A helical surface poses an awkward chemical problem for a binder. Its backbone hydrogen bonds are largely satisfied already, so recognition depends mostly on side chains, and at this site greasy and aromatic ones lie among long, charged ones. A binder has to cover the first kind while accommodating the second. The target is a four helix bundle protein from the Bacillus cereus group, and the binder is a nanobody. None of these nanobodies has been made or assayed, and every structure and binding outcome is computed.

Target sequence: MIDVKDPVFISYCESLIDKTYKILPLYEEKNVGLASNIESLVIEVFGLHRVIDKLRLSAEYVTLVSTLKALEIYIKEDVISHREIKREVFKCIGLIKKIREVAMQSGE

Starting nanobody: EVQLQASGGGLVQAGGSLRLSCAASRSLLSMELMGWYRQAPGKQRELVASIFNDGVTYYPDSVKGRFAISRDNAENTVYLQMNSLKPEDTAVYYCNTFTKGGRAFWGQGTQVTVSS

The predicted pose of the binder on its target:
């Protein structure tokens, strides 16, 4: 069980933000691996609730997991515009930042 | 490999109620997270209710107190009870579920229209 006030978790949130940002250049270059990249990210983020039980009570976490999965589907079905992808990616980043912010406060 | 069938939408007057159903083709015991989402024209799909396999639920402030998610493991069905409906609740409603492995499946949408 990972403790949310552990500096490793805070640093891990930074890594998630970075991975989420990288969706944009992959989309812009029409990278054929984009959907698989998002799928891997969804699996990784979803698995966090098994090591940090309190994430299941977090609106930001549940929304993040579901938004990333919706993005994967939209990419596979080619039903989303560049503007819409940017909006969703920045939404996900904001959610991760909020999760990190709550974790830092709980560590006090 | 999991099929989700959403139903129960329709036209209702403001202040009214609807109950949405999402029937799963497999046991809900194999699912870790189930949720209801909605999408209005020109807007992003948004979460309106979620439930984990241990019964922990979440609702955004916009629907908290008015919407209730539940599941019936014997019927393999997830429900969304929607009370005190407002015109702002008009949307296509979707259910989804995540397996223990993190695979997710979406049902087809059901239209909810709330007239003022």
């Amino acid at each position: 069980m990972i403790d949310v006030k552990d500096p490793v978790f805070i640093s891990y949130c930074e890594s998630l933000i970075d991975k989420t940002y990288k969706i944009l250049p992959l989309y812009e270059e029409k990278n054929v691996g984009l959907a698989s990249n998002i799928e891997s990210l969804v699996i990784e983020v979803f698995g966090l609730h098994r090591v940090i039980d309190k994430l299941r009570l977090s609106a930001e976490y549940v929304t993040l997991v579901s938004t990333l999965k919706a993005l994967e589907i939209y990419i596979k079905e080619d039903v989303i515009s560049h503007r819409e992808i940017k909006r969703e990616v920045f939404k996900c980043i904001g959610l991760i930042k909020k999760i990190r912010e709550v974790a830092m406060q709980s560590g006090e | 490999e999991v099929q989700l069938q959403a139903s129960g939408g329709g036209l209702v007057q403001a202040g009214g109620s609807l109950r949405l159903s999402c029937a799963a083709s497999r046991s809900l015991l194999s699912m870790e997270l189930m949720g209801w989402y909605r999408q209005a024209p020109g807007k992003q799909r948004e979460l309106v209710a979620s439930i984990f396999n241990d019964g922990v639920t979440y609702y955004p402030d916009s629907v908290k107190g008015r919407f209730a998610i539940s599941r019936d493991n014997a019927e393999n069905t997830v429900y969304l009870q929607m009370n005190s409906l407002k015109p702002e609740d008009t949307a296509v409603y979707y259910c989804n579920t995540f397996t223990k492995g993190g695979r997710a499946f979406w049902g087809q949408g059901t239209q909810v229209t709330v007239s003022s």

Residues are numbered sequentially along each chain, with no antibody numbering scheme. Every mutation is in the binder and is made on the best design so far. At the outset that is the starting nanobody, which has no reliable modelled position on the target.

Suppose p.Lys100Arg is introduced into the binder's CDR3. What happens to its binding? Probably little, according to the prediction. The swap keeps a long, positively charged side chain. Neither version docks convincingly, so there are no contacts to compare, and the starting design stays.

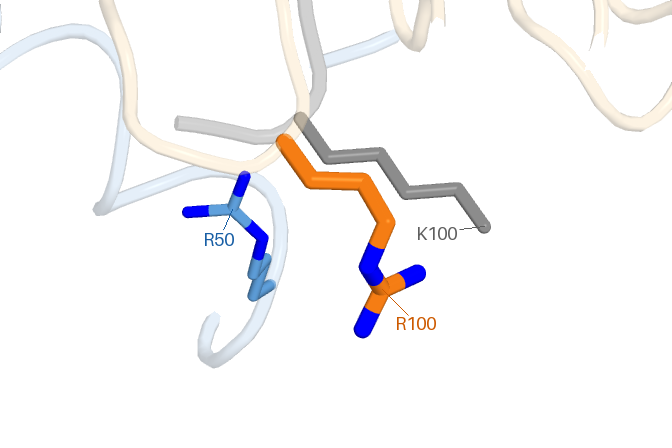
The site of p.Lys100Arg with target Arg50, showing the old side chain in gray, the new one in orange and target residues in blue. Only one of the repeated predictions is pictured each time, with dashes for its possible hydrogen bonds; only those that persist from model to model count as bonds in the text.

Following p.Asp54Gln in CDR2, how does the binder compare with the starting design? It is predicted to bind worse. Glutamine removes a negative charge and lengthens the side chain, but with both placements uncertain, contacts cannot say whether either change is responsible. Asp54 stays.

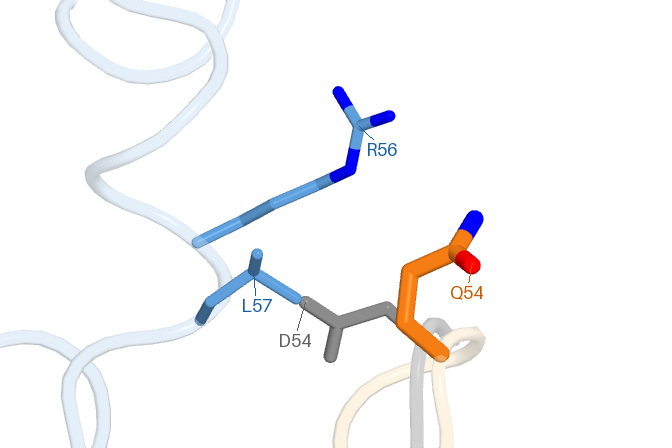
The site of p.Asp54Gln with target Arg56 and Leu57, the old binder overlaid on the new pose.

Would p.Tyr58Phe, also in CDR2, count as an affinity-maturing change? No, predicted affinity stays about flat. The mutant keeps the aromatic ring and drops only its hydroxyl. It still finds no dependable position on the target and is not adopted.

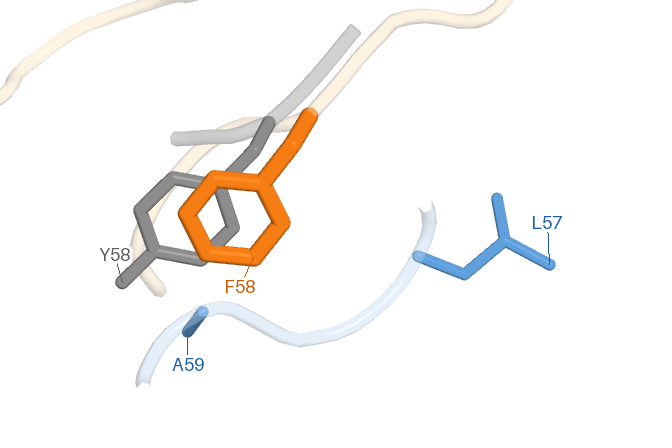
The site of p.Tyr58Phe with target Leu57 and Ala59.

Is p.Gly102Ala in CDR3 tolerated without loss of affinity? Yes, and predicted affinity even improves. The binder now takes up a defined position, with Ala102 resting against target Ile43 and Phe46 and its backbone hydrogen bonding to target Lys69. The added methyl group plausibly supplies a small hydrophobic contact while restraining a loop that glycine leaves flexible. This mutant becomes the best design so far.

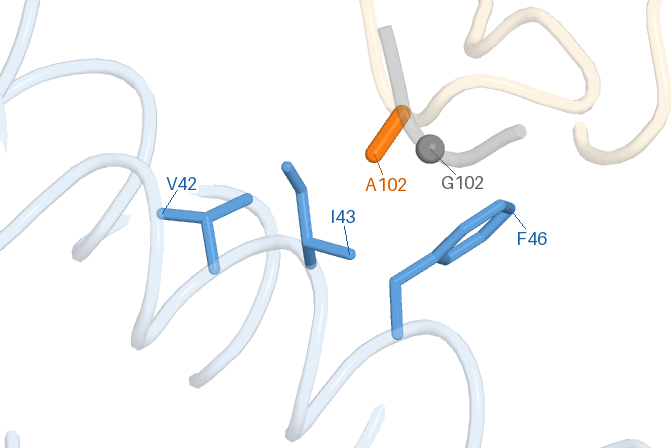
The site of p.Gly102Ala with target Val42, Ile43 and Phe46.

Does the p.Leu33Phe mutant, altered in CDR1, bind more tightly or more loosely than the best design so far? More loosely, the model suggests. Binder Leu33 lies against target Phe46, and with phenylalanine in its place the docking becomes uncertain again. A rigid ring may fit poorly in a space that suits leucine, so Leu33 is kept.

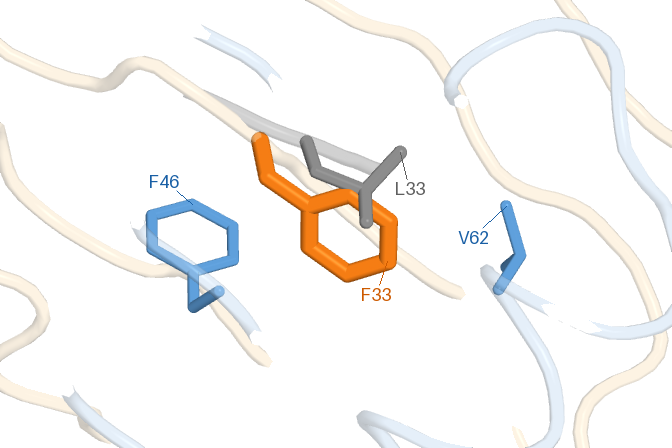
The site of p.Leu33Phe with target Phe46 and Val62.

Suppose p.Asp54Ser, p.Thr99Asp and p.Lys100Arg are introduced together. What happens to binding? It is predicted to improve. In CDR2, Asp54 forms a salt bridge with target Arg56, whereas Ser54 lies against that residue and hydrogen bonds to its backbone. In CDR3, position 99 only grazes target Phe46 in either form. Arg100 keeps the backbone hydrogen bond to target Arg50, although it puts like charges close together.

The binder also shifts. Its Tyr37 moves from target Ser66 to Ala70, its Arg45 pairs with target Glu77, and its Leu47 meets target Ser66, while its Glu32 stops leaning on target His49. No single mutation can take the credit, and p.Lys100Arg alone made little difference in the starting design. All three are carried forward.

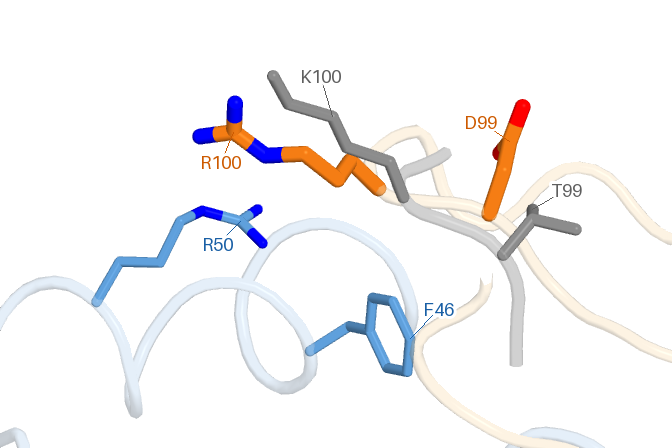
The sites of p.Lys100Arg and p.Thr99Asp with target Phe46 and Arg50.

Following p.Val56Ala in CDR2, how does the binder compare with the best design so far? Its predicted binding is far worse. Binder Val56 nestles against target Leu57 and Val62, and the alanine mutant cannot be placed reliably. Trimming two methyl groups probably leaves this hydrophobic patch poorly filled. Val56 stays.

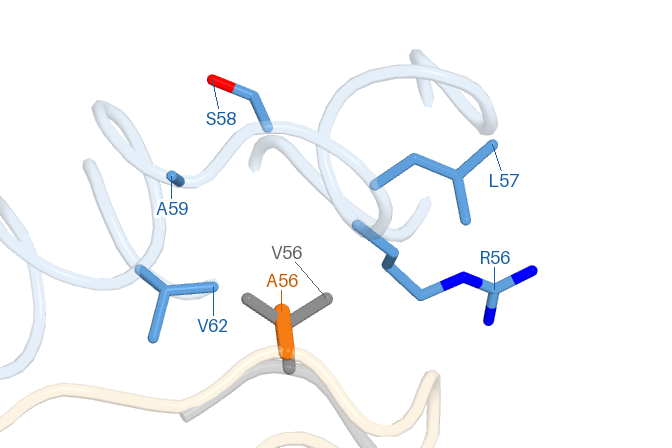
The site of p.Val56Ala with target Arg56, Leu57, Ser58, Ala59 and Val62.

Would p.Phe98Met in CDR3 mature affinity? No, it erodes predicted affinity. Binder Phe98 lies along target Lys69. Methionine keeps that contact and reaches target Phe46, while binder Ala102 picks up target Ile43. However, binder Glu32 loses its hydrogen bond to target His49 and its salt bridge to target Arg50. The added nonpolar contact apparently does not repay those losses, and Phe98 is retained.

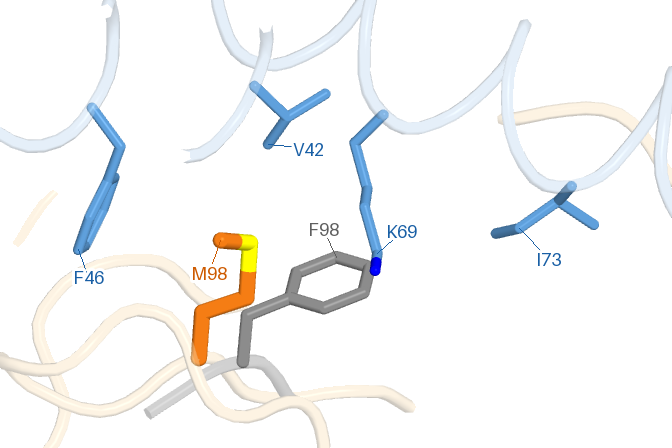
The site of p.Phe98Met with target Val42, Phe46, Lys69 and Ile73.

Is p.Ala102Ile tolerated without loss of affinity? No, affinity is predicted to fall. Ala102 touches target Phe46 and hydrogen bonds through its backbone to target Lys69, but Ile102 holds no lasting contact with the target. Binder Gln44 and Phe98 gain contacts, while binder Glu32, Tyr37 and Leu47 lose some. The position seems to have room for a methyl group but not for a bulky, branched side chain. Ala102 stays.

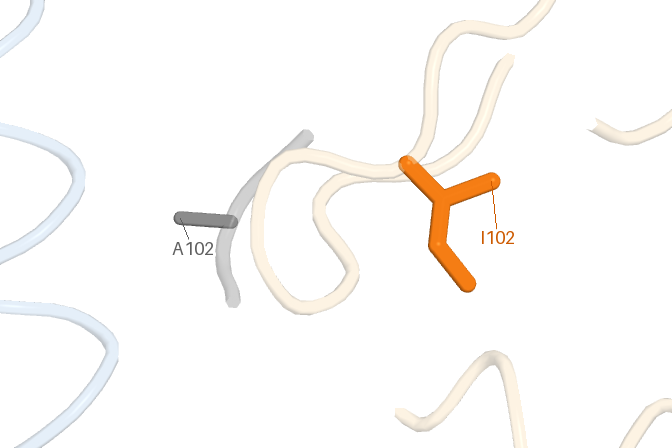
The site of p.Ala102Ile, the old binder overlaid on the new pose, with no target residue near enough to draw.

Does the p.Ser54His mutant bind more tightly or more loosely than the best design so far? Much more loosely, by prediction. Ser54 tucks against target Arg56 and hydrogen bonds to its backbone, whereas the histidine mutant has no settled binding position. Together with the earlier glutamine result, this suggests that position 54 prefers a short side chain. Ser54 is kept.

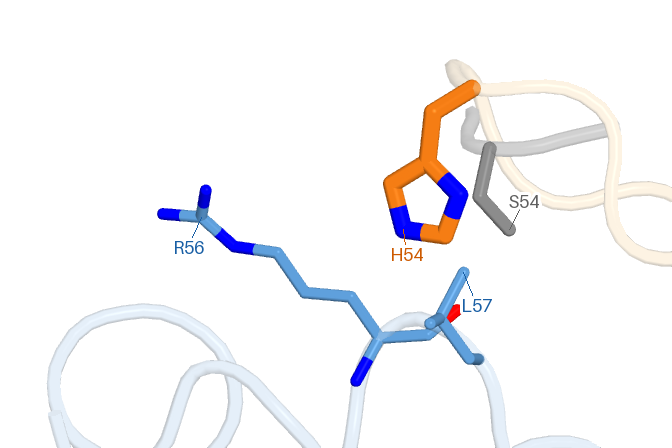
The site of p.Ser54His with target Arg56 and Leu57.

Suppose p.Val56Phe is introduced. What happens to binding? It is expected to weaken sharply. Valine's fit against target Leu57 and Val62 gives way to an uncertain docking. Since alanine also fares badly, hydrophobic character alone seems insufficient here, and the side chain probably needs to be close to valine in size. Val56 remains.

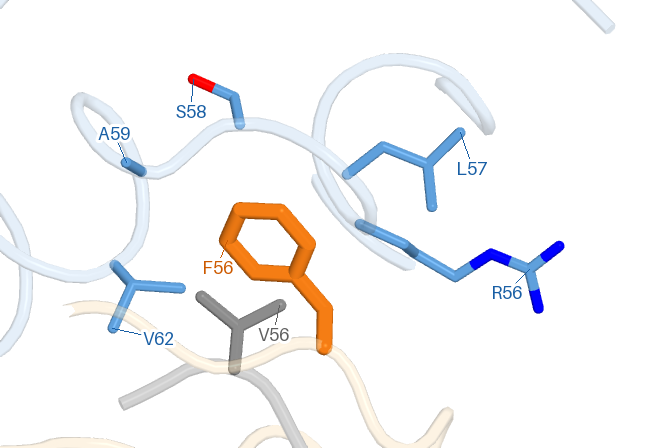
The site of p.Val56Phe with target Arg56, Leu57, Ser58, Ala59 and Val62.

Following p.Tyr58Arg, how does the binder compare with the best design so far? It binds worse in the model. Binder Tyr58 rests on target Thr63 and Ser66 and hydrogen bonds to target Lys91. Arginine instead lies against target Leu57 and Ala59 and hydrogen bonds to the Leu57 backbone.

The binder shifts, bringing its Leu33 to target Val62 and its Tyr37 from target Ala70 back to Ser66. The salt bridge from binder Arg45 to target Glu77 breaks, and binder Leu47 leaves target Ser66. These exchanges do not clearly explain the decline, though a long, charged side chain may be costly beside nonpolar residues. Tyr58 stays.

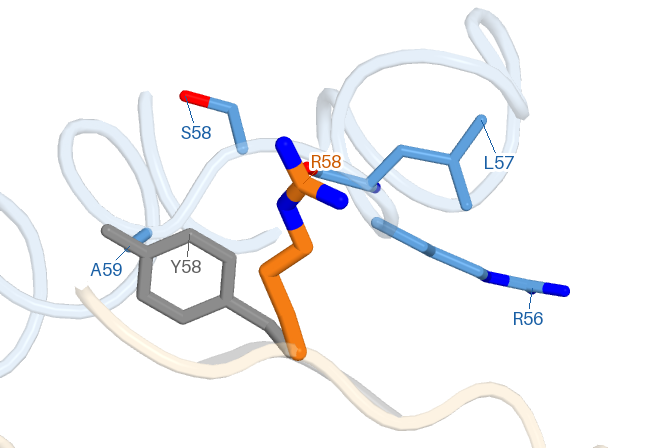
The site of p.Tyr58Arg with target Arg56, Leu57, Ser58 and Ala59, the old binder overlaid on the new pose.

Would p.Phe52Trp in CDR2 count as an affinity-maturing change? No, predicted affinity drops steeply. Binder Phe52 sits among target His49, Arg56, Tyr61 and Val62. Tryptophan keeps His49 and Tyr61 and reaches Phe46, but lets go of Arg56 and Val62. CDR3 gains some contacts, while hydrogen bonds from binder Ser50 to target Ser66 and from the binder Leu47 backbone to target Tyr74 disappear. The larger ring probably cannot sit where phenylalanine does, and Phe52 is retained.

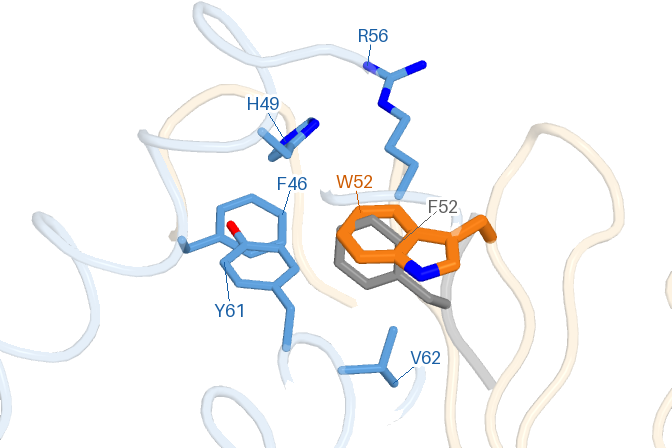
The site of p.Phe52Trp with target Phe46, His49, Arg56, Tyr61 and Val62.

Is p.Tyr58Ser tolerated without loss of affinity? Yes, and predicted affinity improves greatly. Serine gives up tyrosine's contacts with target Thr63, Ser66 and Lys91 and simply touches target Leu57. As the binder shifts, its Glu32 settles against target His49, its Leu33 reaches target Val62, and its Tyr37 hydrogen bonds to target Ser66. It loses the contacts of Tyr37, Arg45 and Leu47 with target Ala70, Glu77 and Ser66, respectively.

Arginine produces many of the same exchanges with a worse result, so the shift alone is not the explanation. A reasonable inference is that a small side chain lets the binder sit comfortably in this arrangement. This mutant becomes the best design so far.

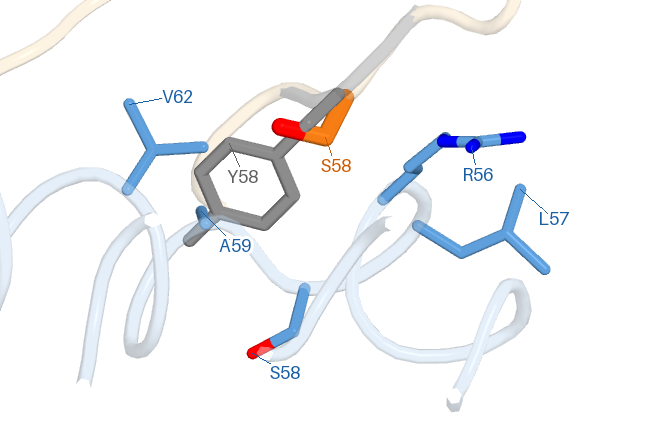
The site of p.Tyr58Ser with target Arg56, Leu57, Ser58, Ala59 and Val62, the old binder overlaid on the new pose.

Does the p.Ser58Phe mutant bind more tightly or more loosely than the best design so far? Far more loosely, according to the prediction. Binder Ser58 fits beside target Leu57, but with a ring restored the complex has no trustworthy arrangement. This supports the idea that bulk is unwelcome here, and it agrees with phenylalanine and tyrosine faring alike in the starting design. Ser58 stays.

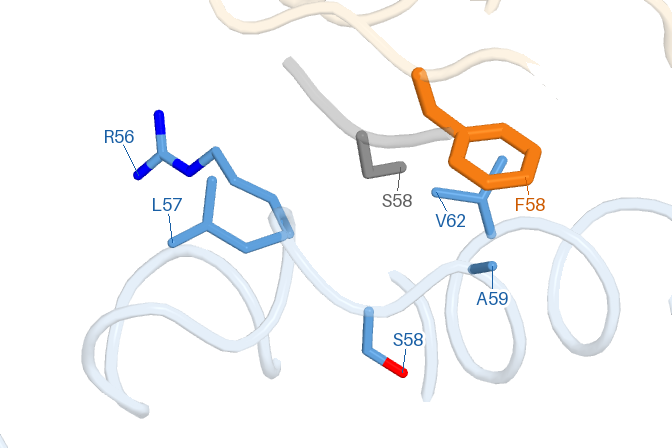
The site of p.Ser58Phe with target Arg56, Leu57, Ser58, Ala59 and Val62.

Suppose p.Phe52Ile is introduced. What happens to binding? It is predicted to become much weaker. The phenyl ring spans target His49, Arg56, Tyr61 and Val62, and without it the binder no longer docks reliably. Isoleucine is hydrophobic too, but its shorter, branched shape probably cannot replace a flat aromatic face. Phe52 is kept.

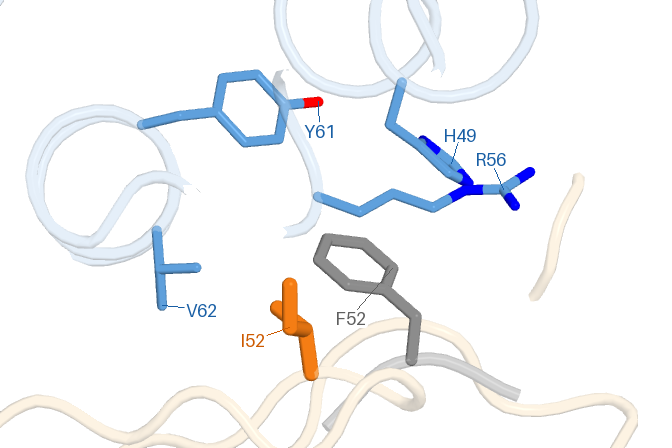
The site of p.Phe52Ile with target His49, Arg56, Tyr61 and Val62.

Following p.Tyr59Lys in CDR2, how does the binder compare with the best design so far? Its computed binding is far worse. Both side chains only brush target Ala59, so direct contact does not explain the result. Elsewhere, binder Leu33 loses target Val62 and the binder Ala102 backbone loses its hydrogen bond to target Lys69. Tyr59 may support the nanobody's own structure, and it stays.

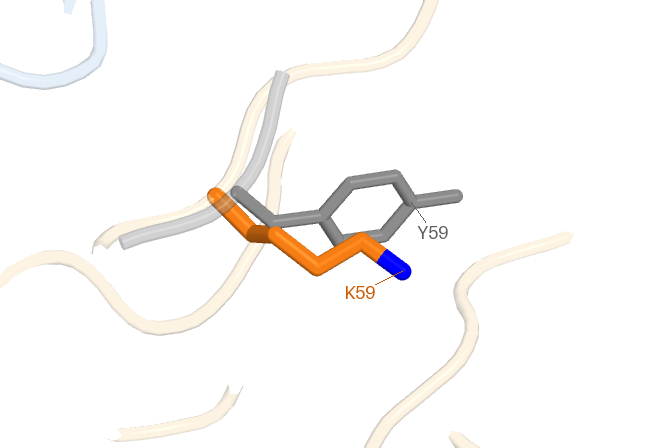
The site of p.Tyr59Lys, with no target residue near enough to draw.

Would p.Ser58Glu, p.Asp99Asn and p.Ala104Ile together mature affinity? No, they severely erode predicted affinity. Beforehand, binder Ser58 touches target Leu57, Asp99 skims target Phe46, and Ala104 in CDR3 lies against target Lys69. The mutant cannot be positioned with confidence. Crowding at position 58 would fit the earlier results, but extra bulk at 104 or the lost charge at 99 could also be responsible. None of the three is adopted.

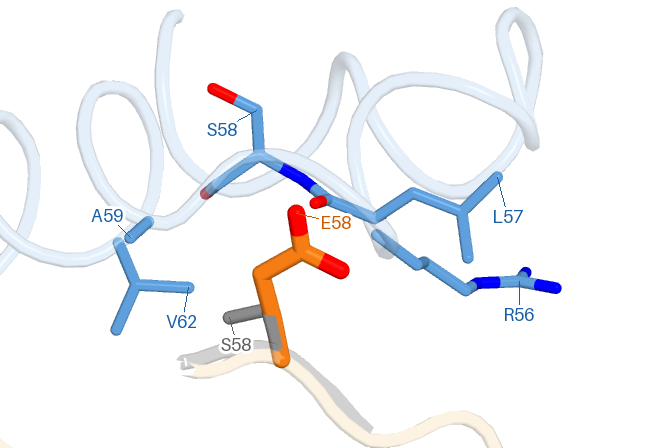
The site of p.Ser58Glu with target Arg56, Leu57, Ser58, Ala59 and Val62, the mutant overlaid on the earlier design's pose.

Is p.Phe52Glu tolerated without loss of affinity? No, a great deal of predicted affinity is lost. Glutamate stays against target Arg56 and forms a salt bridge with it, but abandons target His49, Tyr61 and Val62. Binder Glu32 also leaves target Phe46, and binder Val56 leaves target Arg56. An ion pair seems a poor exchange for a well-fitted ring, so Phe52 stays.

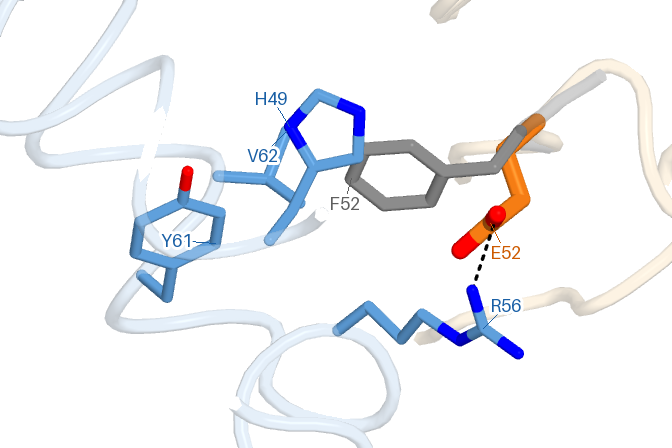
The site of p.Phe52Glu with target His49, Arg56, Tyr61 and Val62.

The best design overall carries p.Asp54Ser, p.Tyr58Ser, p.Thr99Asp, p.Lys100Arg and p.Gly102Ala. It is predicted to bind far better than the starting nanobody, through a confidently modelled interface.

Final nanobody: EVQLQASGGGLVQAGGSLRLSCAASRSLLSMELMGWYRQAPGKQRELVASIFNSGVTSYPDSVKGRFAISRDNAENTVYLQMNSLKPEDTAVYYCNTFDRGARAFWGQGTQVTVSS

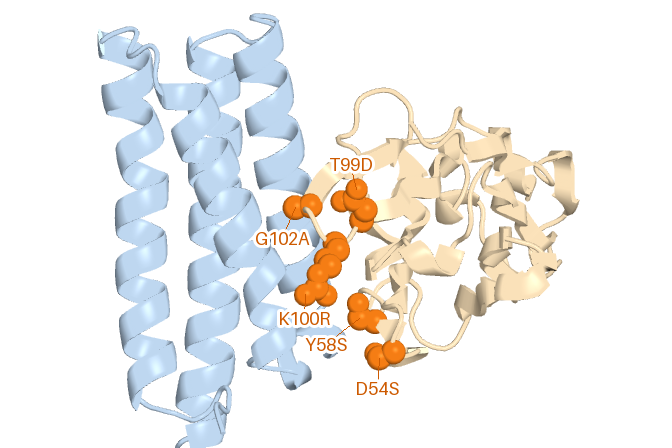
The whole final complex, with the target in pale blue, the binder in pale orange and side chains that differ from the start as orange spheres.

What, then, does this target want from a binder? The predictions favor closely sized nonpolar side chains over its hydrophobic patches. In CDR2, that means phenylalanine at 52, among target His49, Arg56, Tyr61 and Val62, and valine at 56, against target Arg56 and Leu57. Target Phe46 is covered by binder Leu33, Phe98 and Ala102, and the last two join Ala104 in engaging target Lys69.

Polar contacts complete the modelled interface. Binder Glu32 pairs with target His49 and Arg50, and the backbone of binder Arg100 also bonds to Arg50. In the framework, Tyr37 hydrogen bonds to target Ser66 and Gln44 to target Glu88, while Leu47 covers target Ala59 and Val62. Of these binder positions only 100 is varied, so the importance of the others rests on the structure alone.

The predictions also favor small residues at three binder positions: serine at 58, alanine at 102 and, less certainly because it arrives with other mutations, serine at 54. They argue against adding bulk at those positions or at 33, resizing Val56, exchanging Phe98 for methionine or Tyr59 for lysine, and replacing Phe52 with a larger ring, a branched chain or a charge.